# Mutating a nanobody against a halobacterial glyoxalase-family protein

The target is a glyoxalase/bleomycin resistance protein/dioxygenase from Halobacteria: MVSKIDHLGILVDDIDHNRSLFERLGLEVGAVERVPAFGVEIAFIRVGESLVELVEPVGPTTDLAADLEAAGREAMLHHLAFRVDDLESQLAELRRAGVALADETPRQGAGDASVAFLERRAANGVRIELVERERDLTID

The starting binder is a nanobody: QLQLVESGGGLVQAGGSMRLSCAASGTFVIYTMGWHRQAPGKQRELVAKIWDGGTTYDDSVKGRFTISRDNTKNTVYLQMNSLKVEDTAVYYCAAELSPYSTREYWGQGTQVTVSS

Computed backbone of the complex, before any changes:
């Protein structure tokens, strides 16, 4: 069952260049976490019960930096993530309903989470992520 | 920029076999790859998908089609056995590089025609 919005993901060219607005809003940008499997670094920002997730491409083997440059942007809203109580059960329900899944089974995500993405066509081009966390993130 | 090149399509008799290949350019790490097909007058539909957690098949092809990946060549194969006339379609290769990517990549498609 979906319980809340877990986070909004923002693709950025550089986490440090993009943090100042959030700090001016009175928010704290957490420590940078590396995700080598996908060539990104990630920082979370707690906003009430939800998070903002800044995603920075790192290294030459990813198309993410090229995507930002092609769009003429230094940042873009990328995905919406919903918190679920039981990711395996939620994926099974979506599969029965014929929803197109990019991850058919859970995988390890940033912030010590279990995650699965839907295919973009499942939401008419919007990237949706499902997230199960055993505990809420603490931003230091 | 990732490019996908399909090959292996053509004409085959019902009951026959065919193998499709999809080569991805460069040395990209690929999140998912798969095959879709579009028959005349129909919408494009998933046929088979492969990712690091396994494979998925449309019910109409289970037991007849096998998707596989050669990571050393960044190539995905679709082995199609016991072909039926209803398998006639343009077959498209599709890939995503990352769950964080902003786009899917598609090949140009390859025609598979199954004659009775």
């Amino acid at each position: 069952m979906v319980s809340k919005i877990d986070h909004l993901g923002i693709l950025v060219d550089d986490i440090d260049h993009n943090r100042s607005l959030f700090e001016r809003l009175g928010l704290e940008v957490g420590a940078v976490e590396r995700v080598p499997a996908f060539g990104v670094e990630i920082a979370f920002i707690r906003v009430g019960e939800s998070l903002v997730e800044l995603v920075e491409p790192v290294g030459p083997t990813t198309d993410l930096a090229a995507d930002l440059e092609a769009a003429g942007r230094e940042a873009m809203l990328h995905h919406l993530a919903f918190r679920v109580d039981d990711l395996e059960s939620q994926l099974a329900e979506l599969r029965r309903a014929g929803v197109a899944l990019a991850d058919e089974t859970p995988r390890q995500g940033a912030g010590d989470a279990s995650v699965a993405f839907l295919e973009r066509r499942a939401a008419n081009g919007v990237r949706i992520e499902l997230v199960e966390r055993e505990r809420d993130l603490t931003i230091d | 920029q990732l490019q996908l090149v399909e090959s292996g399509g053509g004409l085959v008799q019902a009951g026959g076999s065919m193998r499709l290949s999809c080569a991805a350019s460069g040395t990209f790490v690929i999140y998912t790859m798969g095959w879709h097909r579009q028959a005349p007058g129909k919408q494009r539909e998933l046929v088979a998908k492969i990712w690091d957690g396994g494979t998925t098949y449309d019910d109409s092809v289970k037991g007849r089609f096998t998707i596989s990946r050669d990571n050393t060549k960044n190539t995905v194969y679709l082995q199609m056995n016991s072909l039926k006339v209803e398998d006639t379609a343009v077959y498209y290769c599709a890939a995503e590089l990352s769950p964080y990517s902003t786009r899917e990549y598609w090949g140009q498609g390859t025609q598979v025609t199954v004659s009775s």

The site on the target combines a largely hydrophobic pocket, lined by F38, V40, V55, L64, H78, H79 and F117, with charged surroundings. These include acidic D63, D67, D103, E104 and E119, and basic R107, R120 and R127. The nanobody reaches into the pocket with its CDR3 loop, while CDR1 and CDR2 meet the target stretch from L101 to R107. Numbering is sequential along each chain and follows no antibody scheme.

All structures and effects on binding described here come from computation, and none has been measured. Each mutant is compared with the baseline, the best design so far.

## 1. W51N and Y100M

With W51N and Y100M together, predicted affinity is far lower. In the starting binder, W51 rests against target E104, while Y100 fills the pocket and makes a backbone hydrogen bond to target H78. The mutant cannot be placed reliably on the target. Losing either aromatic ring could be responsible, and both are kept.

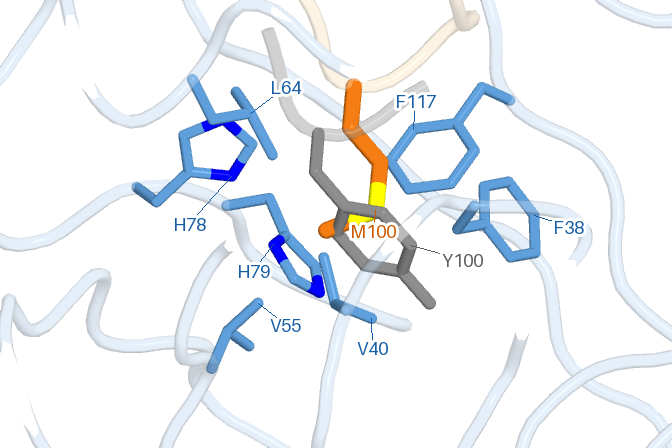
Y100M among target F38, H78 and F117, with the old side chain gray, the new one orange and target residues blue. Throughout, dashed lines are the polar contacts of just the one model drawn; the text follows the consensus of the predictions, so the two can differ.

## 2. E96R

Reversing a CDR3 charge with E96R gives a mutant that is inferior by the score. Binder E96 forms salt bridges with target R120 and R127, so an arginine here would plausibly be repelled. No dependable pose emerges to confirm this, and the baseline stands.

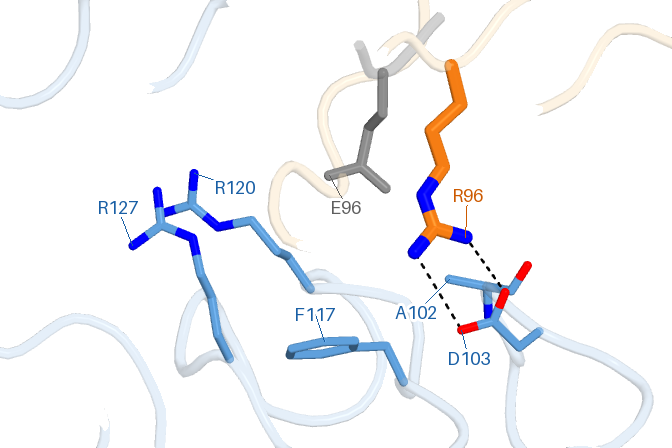
E96R near target F117, R120 and R127.

## 3. R103N

The R103N mutant is expected to be a much weaker binder. Binder R103 pairs with target D67, a salt bridge that neutral asparagine cannot make. That loss may contribute, although the mutant's position on the target is uncertain.

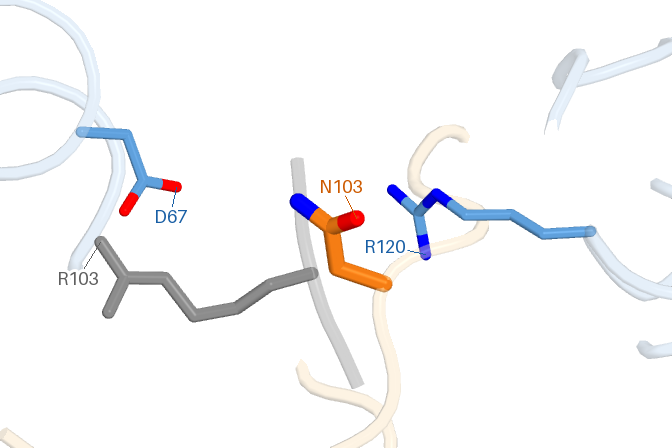
R103N with target D67 and R120, the mutant laid onto the earlier design's pose.

## 4. S101W

Introducing S101W makes predicted affinity far lower. Binder S101 hydrogen-bonds through its backbone to target H78 and R120. Tryptophan may be too bulky to let the loop lie this close, though without a trustworthy pose crowding remains an inference.

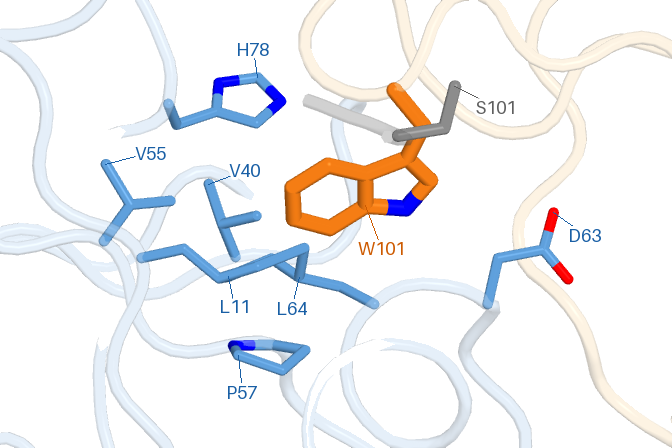
S101W amid target V40, V55, D63, L64 and H78.

## 5. T56F and T102D

Combining T56F and T102D yields a design that is far superior by the score, and both mutations enter the baseline. In CDR2, T56 only grazes target E104, whereas the larger F56 lies against it. In CDR3, T102 hydrogen-bonds to target D67 and touches M76; D102 instead forms salt bridges with target R120 and R127. Added surface contact and complementary charge could both help, and this mutant cannot separate them.

The whole binder also shifts. Its Y31 gives up packing against target A102 and D103 but gains a hydrogen bond to R107, and its framework residue L46 reaches target E104. Binder K49 loses its hydrogen bond to the backbone of target L101 and approaches the like-charged R107.

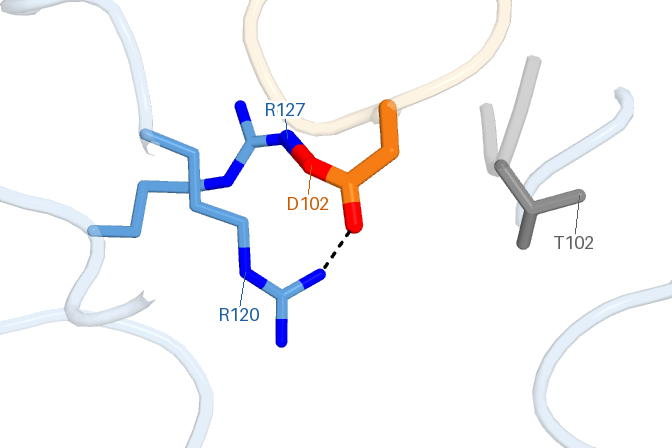
T102D with target R120 and R127, the old binder laid onto the new pose.

## 6. F56D

Predicted affinity is much lower after F56D. The ring that covers target E104 gives way to a carboxylate beside that same acidic residue, and binder L46 loses its contact with E104 too. Repulsion and lost packing are the likely costs, so F56 stays.

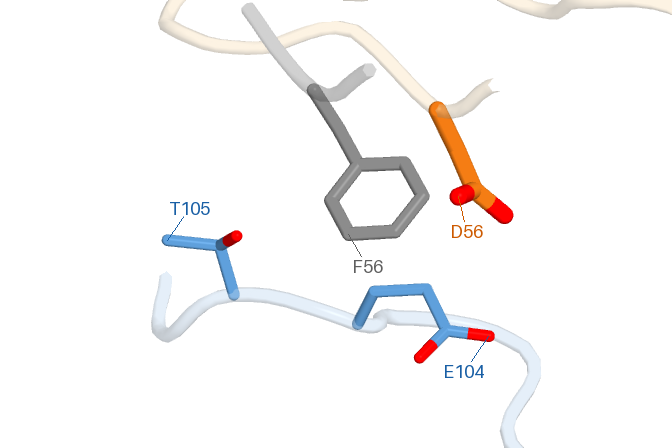
F56D beside target E104 and T105.

## 7. W51Y and R103N

The mutant carrying W51Y and R103N is far inferior by the score. Binder W51 now lies against target R107; tyrosine preserves that contact and adds a hydrogen bond to T105. Binder N103 still touches and hydrogen-bonds to target D63, but lacks the arginine's salt bridge with D67. Binder L46 also leaves target E104. R103N is a reasonable suspect given mutant 3, though that result comes from an earlier baseline and W51Y may share the blame.

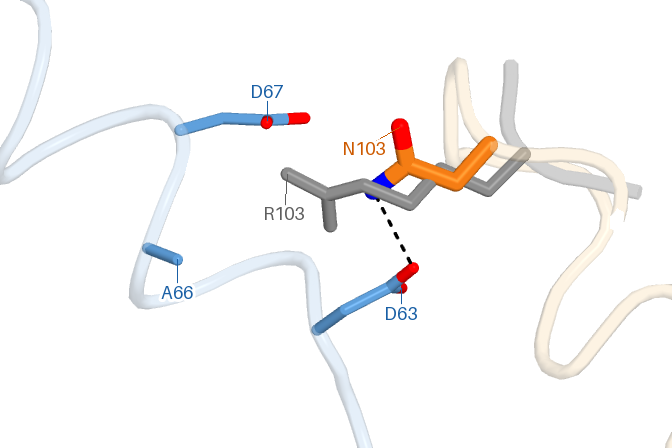
R103N alongside target D63, A66 and D67.

## 8. K49H and S98L

Pairing K49H with S98L is expected to produce a far weaker binder. In the baseline, K49 forms a salt bridge with target E104 and a hydrogen bond to the A102 backbone, while binder S98 hydrogen-bonds to the backbone of target F38. Histidine is shorter than lysine and mostly neutral, and leucine has no hydroxyl. Either could break these links, but the mutant's pose is unresolved.

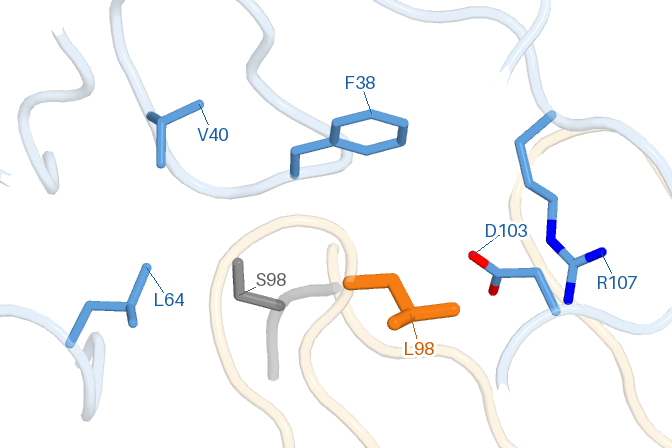
S98L near target F38, V40 and L64, the mutant laid onto the earlier design's pose.

## 9. P99L and Y100S

For P99L with Y100S, predicted affinity is far lower, and no convincing complex is modelled. Binder P99 sits against target F38 and F117, next to the pocket-filling Y100. Replacing proline probably loosens the loop, and serine would leave much of the pocket empty. Their separate effects are unknown.

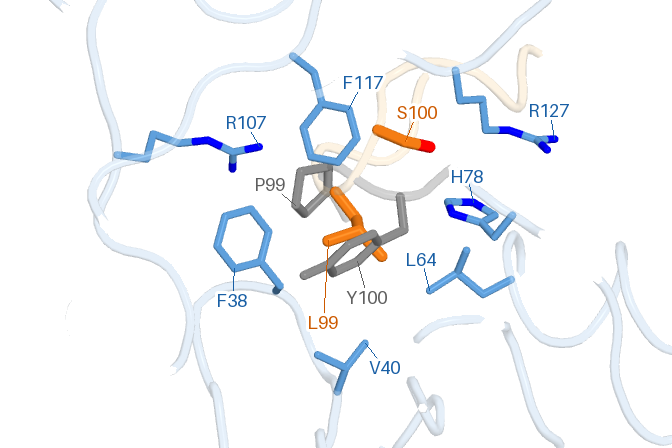
P99L and Y100S with target F38, L64, H78 and F117.

## 10. K49Y

K49Y leaves the design far inferior by the score. Tyrosine hydrogen-bonds to the backbone of target E104 but cannot replace lysine's salt bridge. Elsewhere, binder Y31 loses its hydrogen bonds to target D103 and R107, and binder P99 leaves target F117. New links from binder T32 and E96 to target R107 apparently do not compensate. Lysine seems worth keeping despite the positive charge nearby.

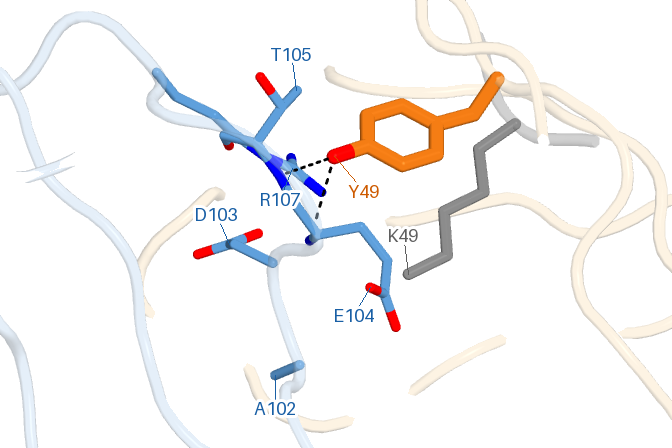
K49Y beside target A102, E104 and R107.

## 11. W51E

A much weaker binder is expected from W51E. Glutamate might look like a natural partner for target R107, but the mutant finds no reliable pose. Tryptophan offers that arginine a broad aromatic face, which may matter more here than an opposite charge. The nearby target E104 could also repel glutamate.

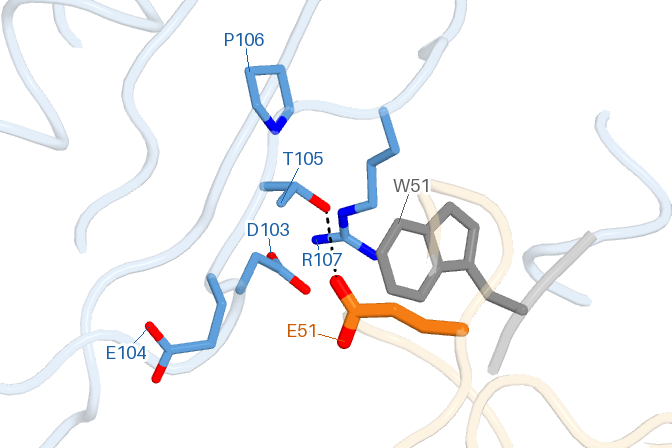
W51E near target D103, E104 and R107.

## 12. Y31K

With Y31K in CDR1, predicted affinity is far lower. Tyrosine touches target F38 while hydrogen-bonding to D103 and R107. Lysine makes a salt bridge with target D103, bonds to the A102 backbone and lies along R107, but misses F38. Meanwhile, binder K49 loses its own bond to target A102, and binder L46 parts from target E104. The new salt bridge seems a poor exchange for the ring and its surrounding contacts.

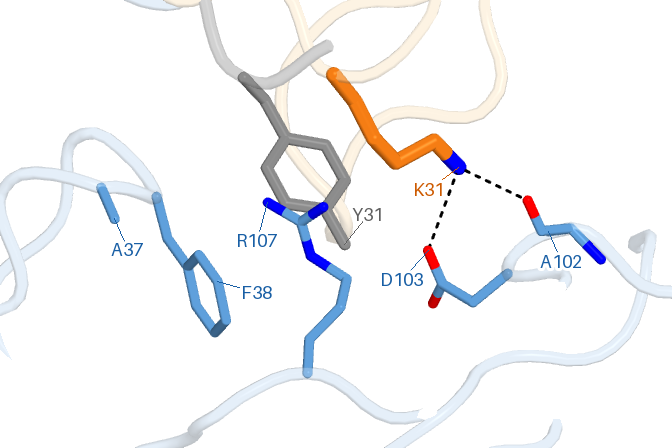
Y31K among target F38, A102, D103 and R107.

## 13. Y31F and W51S

Together, Y31F and W51S make a mutant that is far inferior by the score and cannot be positioned with confidence. Phenylalanine lacks the hydroxyl with which Y31 can bond to target D103 and R107, and serine removes the ring lying against R107. Both mutations may therefore loosen the hold on the same arginine.

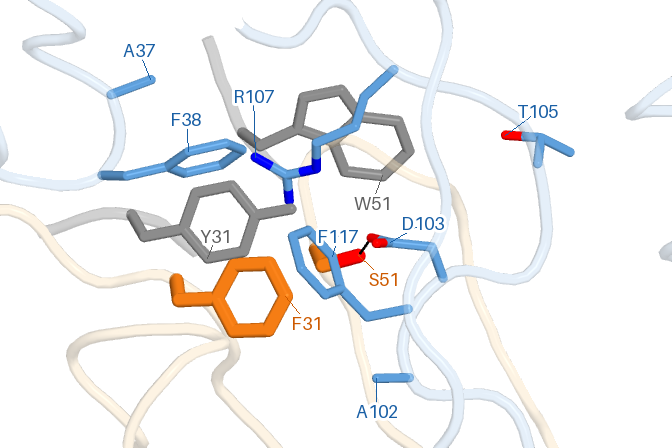
Y31F and W51S with target F38, D103 and R107.

## 14. E96R

On the current baseline, E96R gives higher predicted affinity and is carried forward. In the shifted pose, binder E96 has no consistent partner, and binder D102 engages target R120 and R127. R96 forms a salt bridge with target E119, although binder R103 loses its salt bridge with target D67 and its bond to the D63 backbone.

This is the same mutation as in mutant 2, with the opposite outcome. The likely difference is that position 96 is free to change once another residue serves the two arginines.

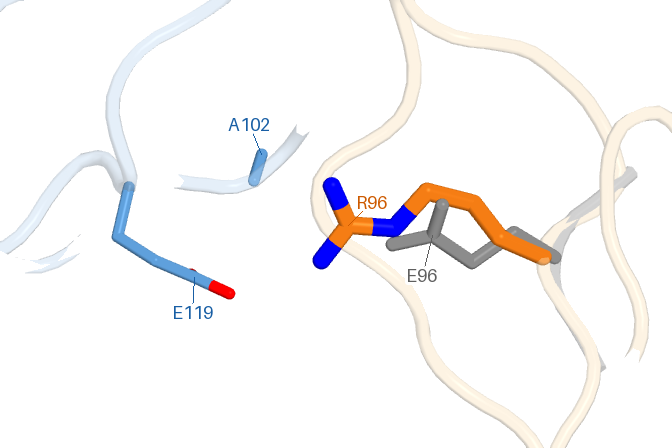
E96R beside target A102 and E119.

## 15. Y100L

The Y100L mutant is expected to be a weaker binder. Leucine retains the backbone hydrogen bond to target H78 and still contacts V40, L64, H78 and F117, but no longer reaches F38, V55 or H79. Binder S101 also loses touch with target L64. A smaller hydrophobic side chain appears to fill the pocket only partly.

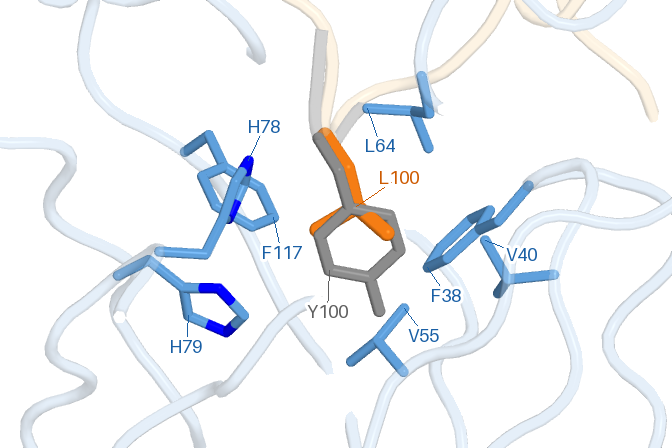
Y100L among target F38, V40, V55, L64, H78, H79 and F117.

## 16. Y100R

Predicted affinity is far lower with Y100R. Arginine finds a salt bridge with target E129 but gives up packing against V40, V55, H78 and H79. The binder shifts, and its Y31 loses contact with target F38 and its hydrogen bond to R107. The penalty exceeds leucine's, suggesting that a charge suits this pocket poorly even when it finds a partner.

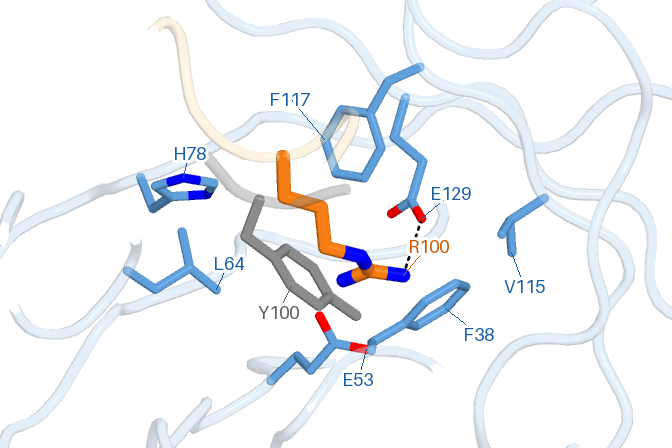
Y100R with target F38, L64, H78, F117 and E129.

## 17. D102L

D102L is inferior by the score. Leucine lies against target F117, R120 and R127 but cannot form aspartate's salt bridges with the arginines. Binder R96 also switches from target E119 to D103, and binder Y31 loses its bond to that aspartate. This single mutation supports a role for negative charge at position 102.

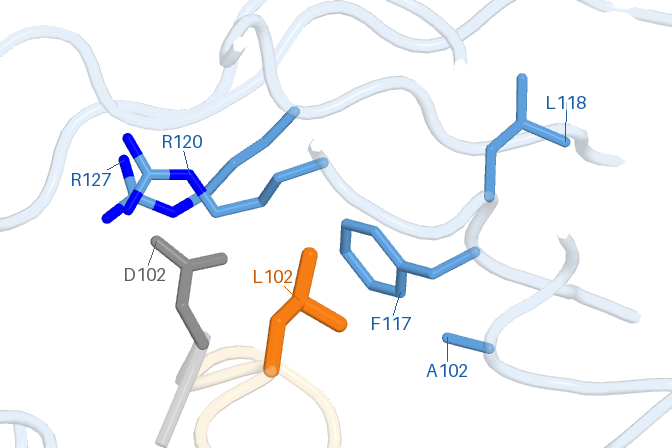
D102L near target F117, R120 and R127.

## 18. S98K

S98K is expected to make a far weaker binder. The small serine hydrogen-bonds to the backbone of target F38 and fits against L64, whereas the lysine mutant has no well-defined pose. Limited room is a plausible explanation, consistent with mutant 8, which also enlarges this residue.

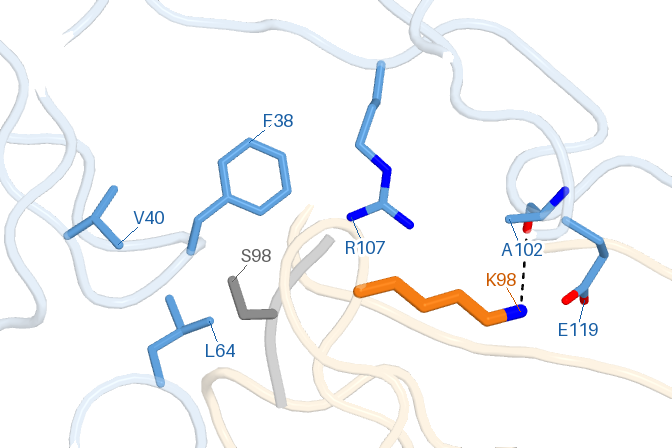
S98K amid target F38, V40 and L64.

## What this target wants from a binder

The best design carries T56F, E96R and T102D, with a confidently modelled interface and far higher predicted affinity than the starting nanobody. Its sequence is: QLQLVESGGGLVQAGGSMRLSCAASGTFVIYTMGWHRQAPGKQRELVAKIWDGGTFYDDSVKGRFTISRDNTKNTVYLQMNSLKVEDTAVYYCAARLSPYSDREYWGQGTQVTVSS

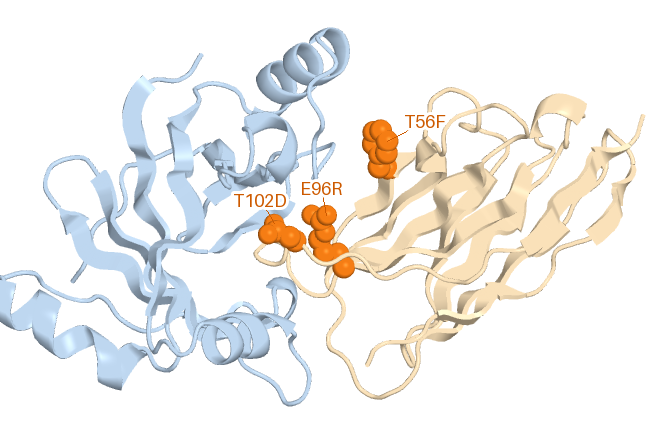
The final complex, with the target pale blue, the binder pale orange and the side chains changed by T56F, E96R and T102D as orange spheres.

The predictions favor a large aromatic residue at binder position 100, where tyrosine fills the pocket, flanked by P99 and small serines at 98 and 101. Around this core they favor matched charges: binder D102 facing target R120 and R127, binder K49 facing target E104, and binder R96 facing target E119. The last helps only in the design that already carries F56 and D102.

Along the target stretch from D103 to R107, the preferred binder residues are aromatic: Y31 with its hydrogen-bonding hydroxyl, W51 and F56. Arginine is also favored over asparagine at binder position 103, although its salt bridge is absent from the final model, so the contacts do not fully explain its role.

The predictions argue against shrinking or charging binder position 100, adding bulk at 98 or 101, placing acids at 51 or 56, and removing the charges at 49 or 102. A new salt bridge appears useful where it complements the aromatic contacts, and a poor trade where it replaces one.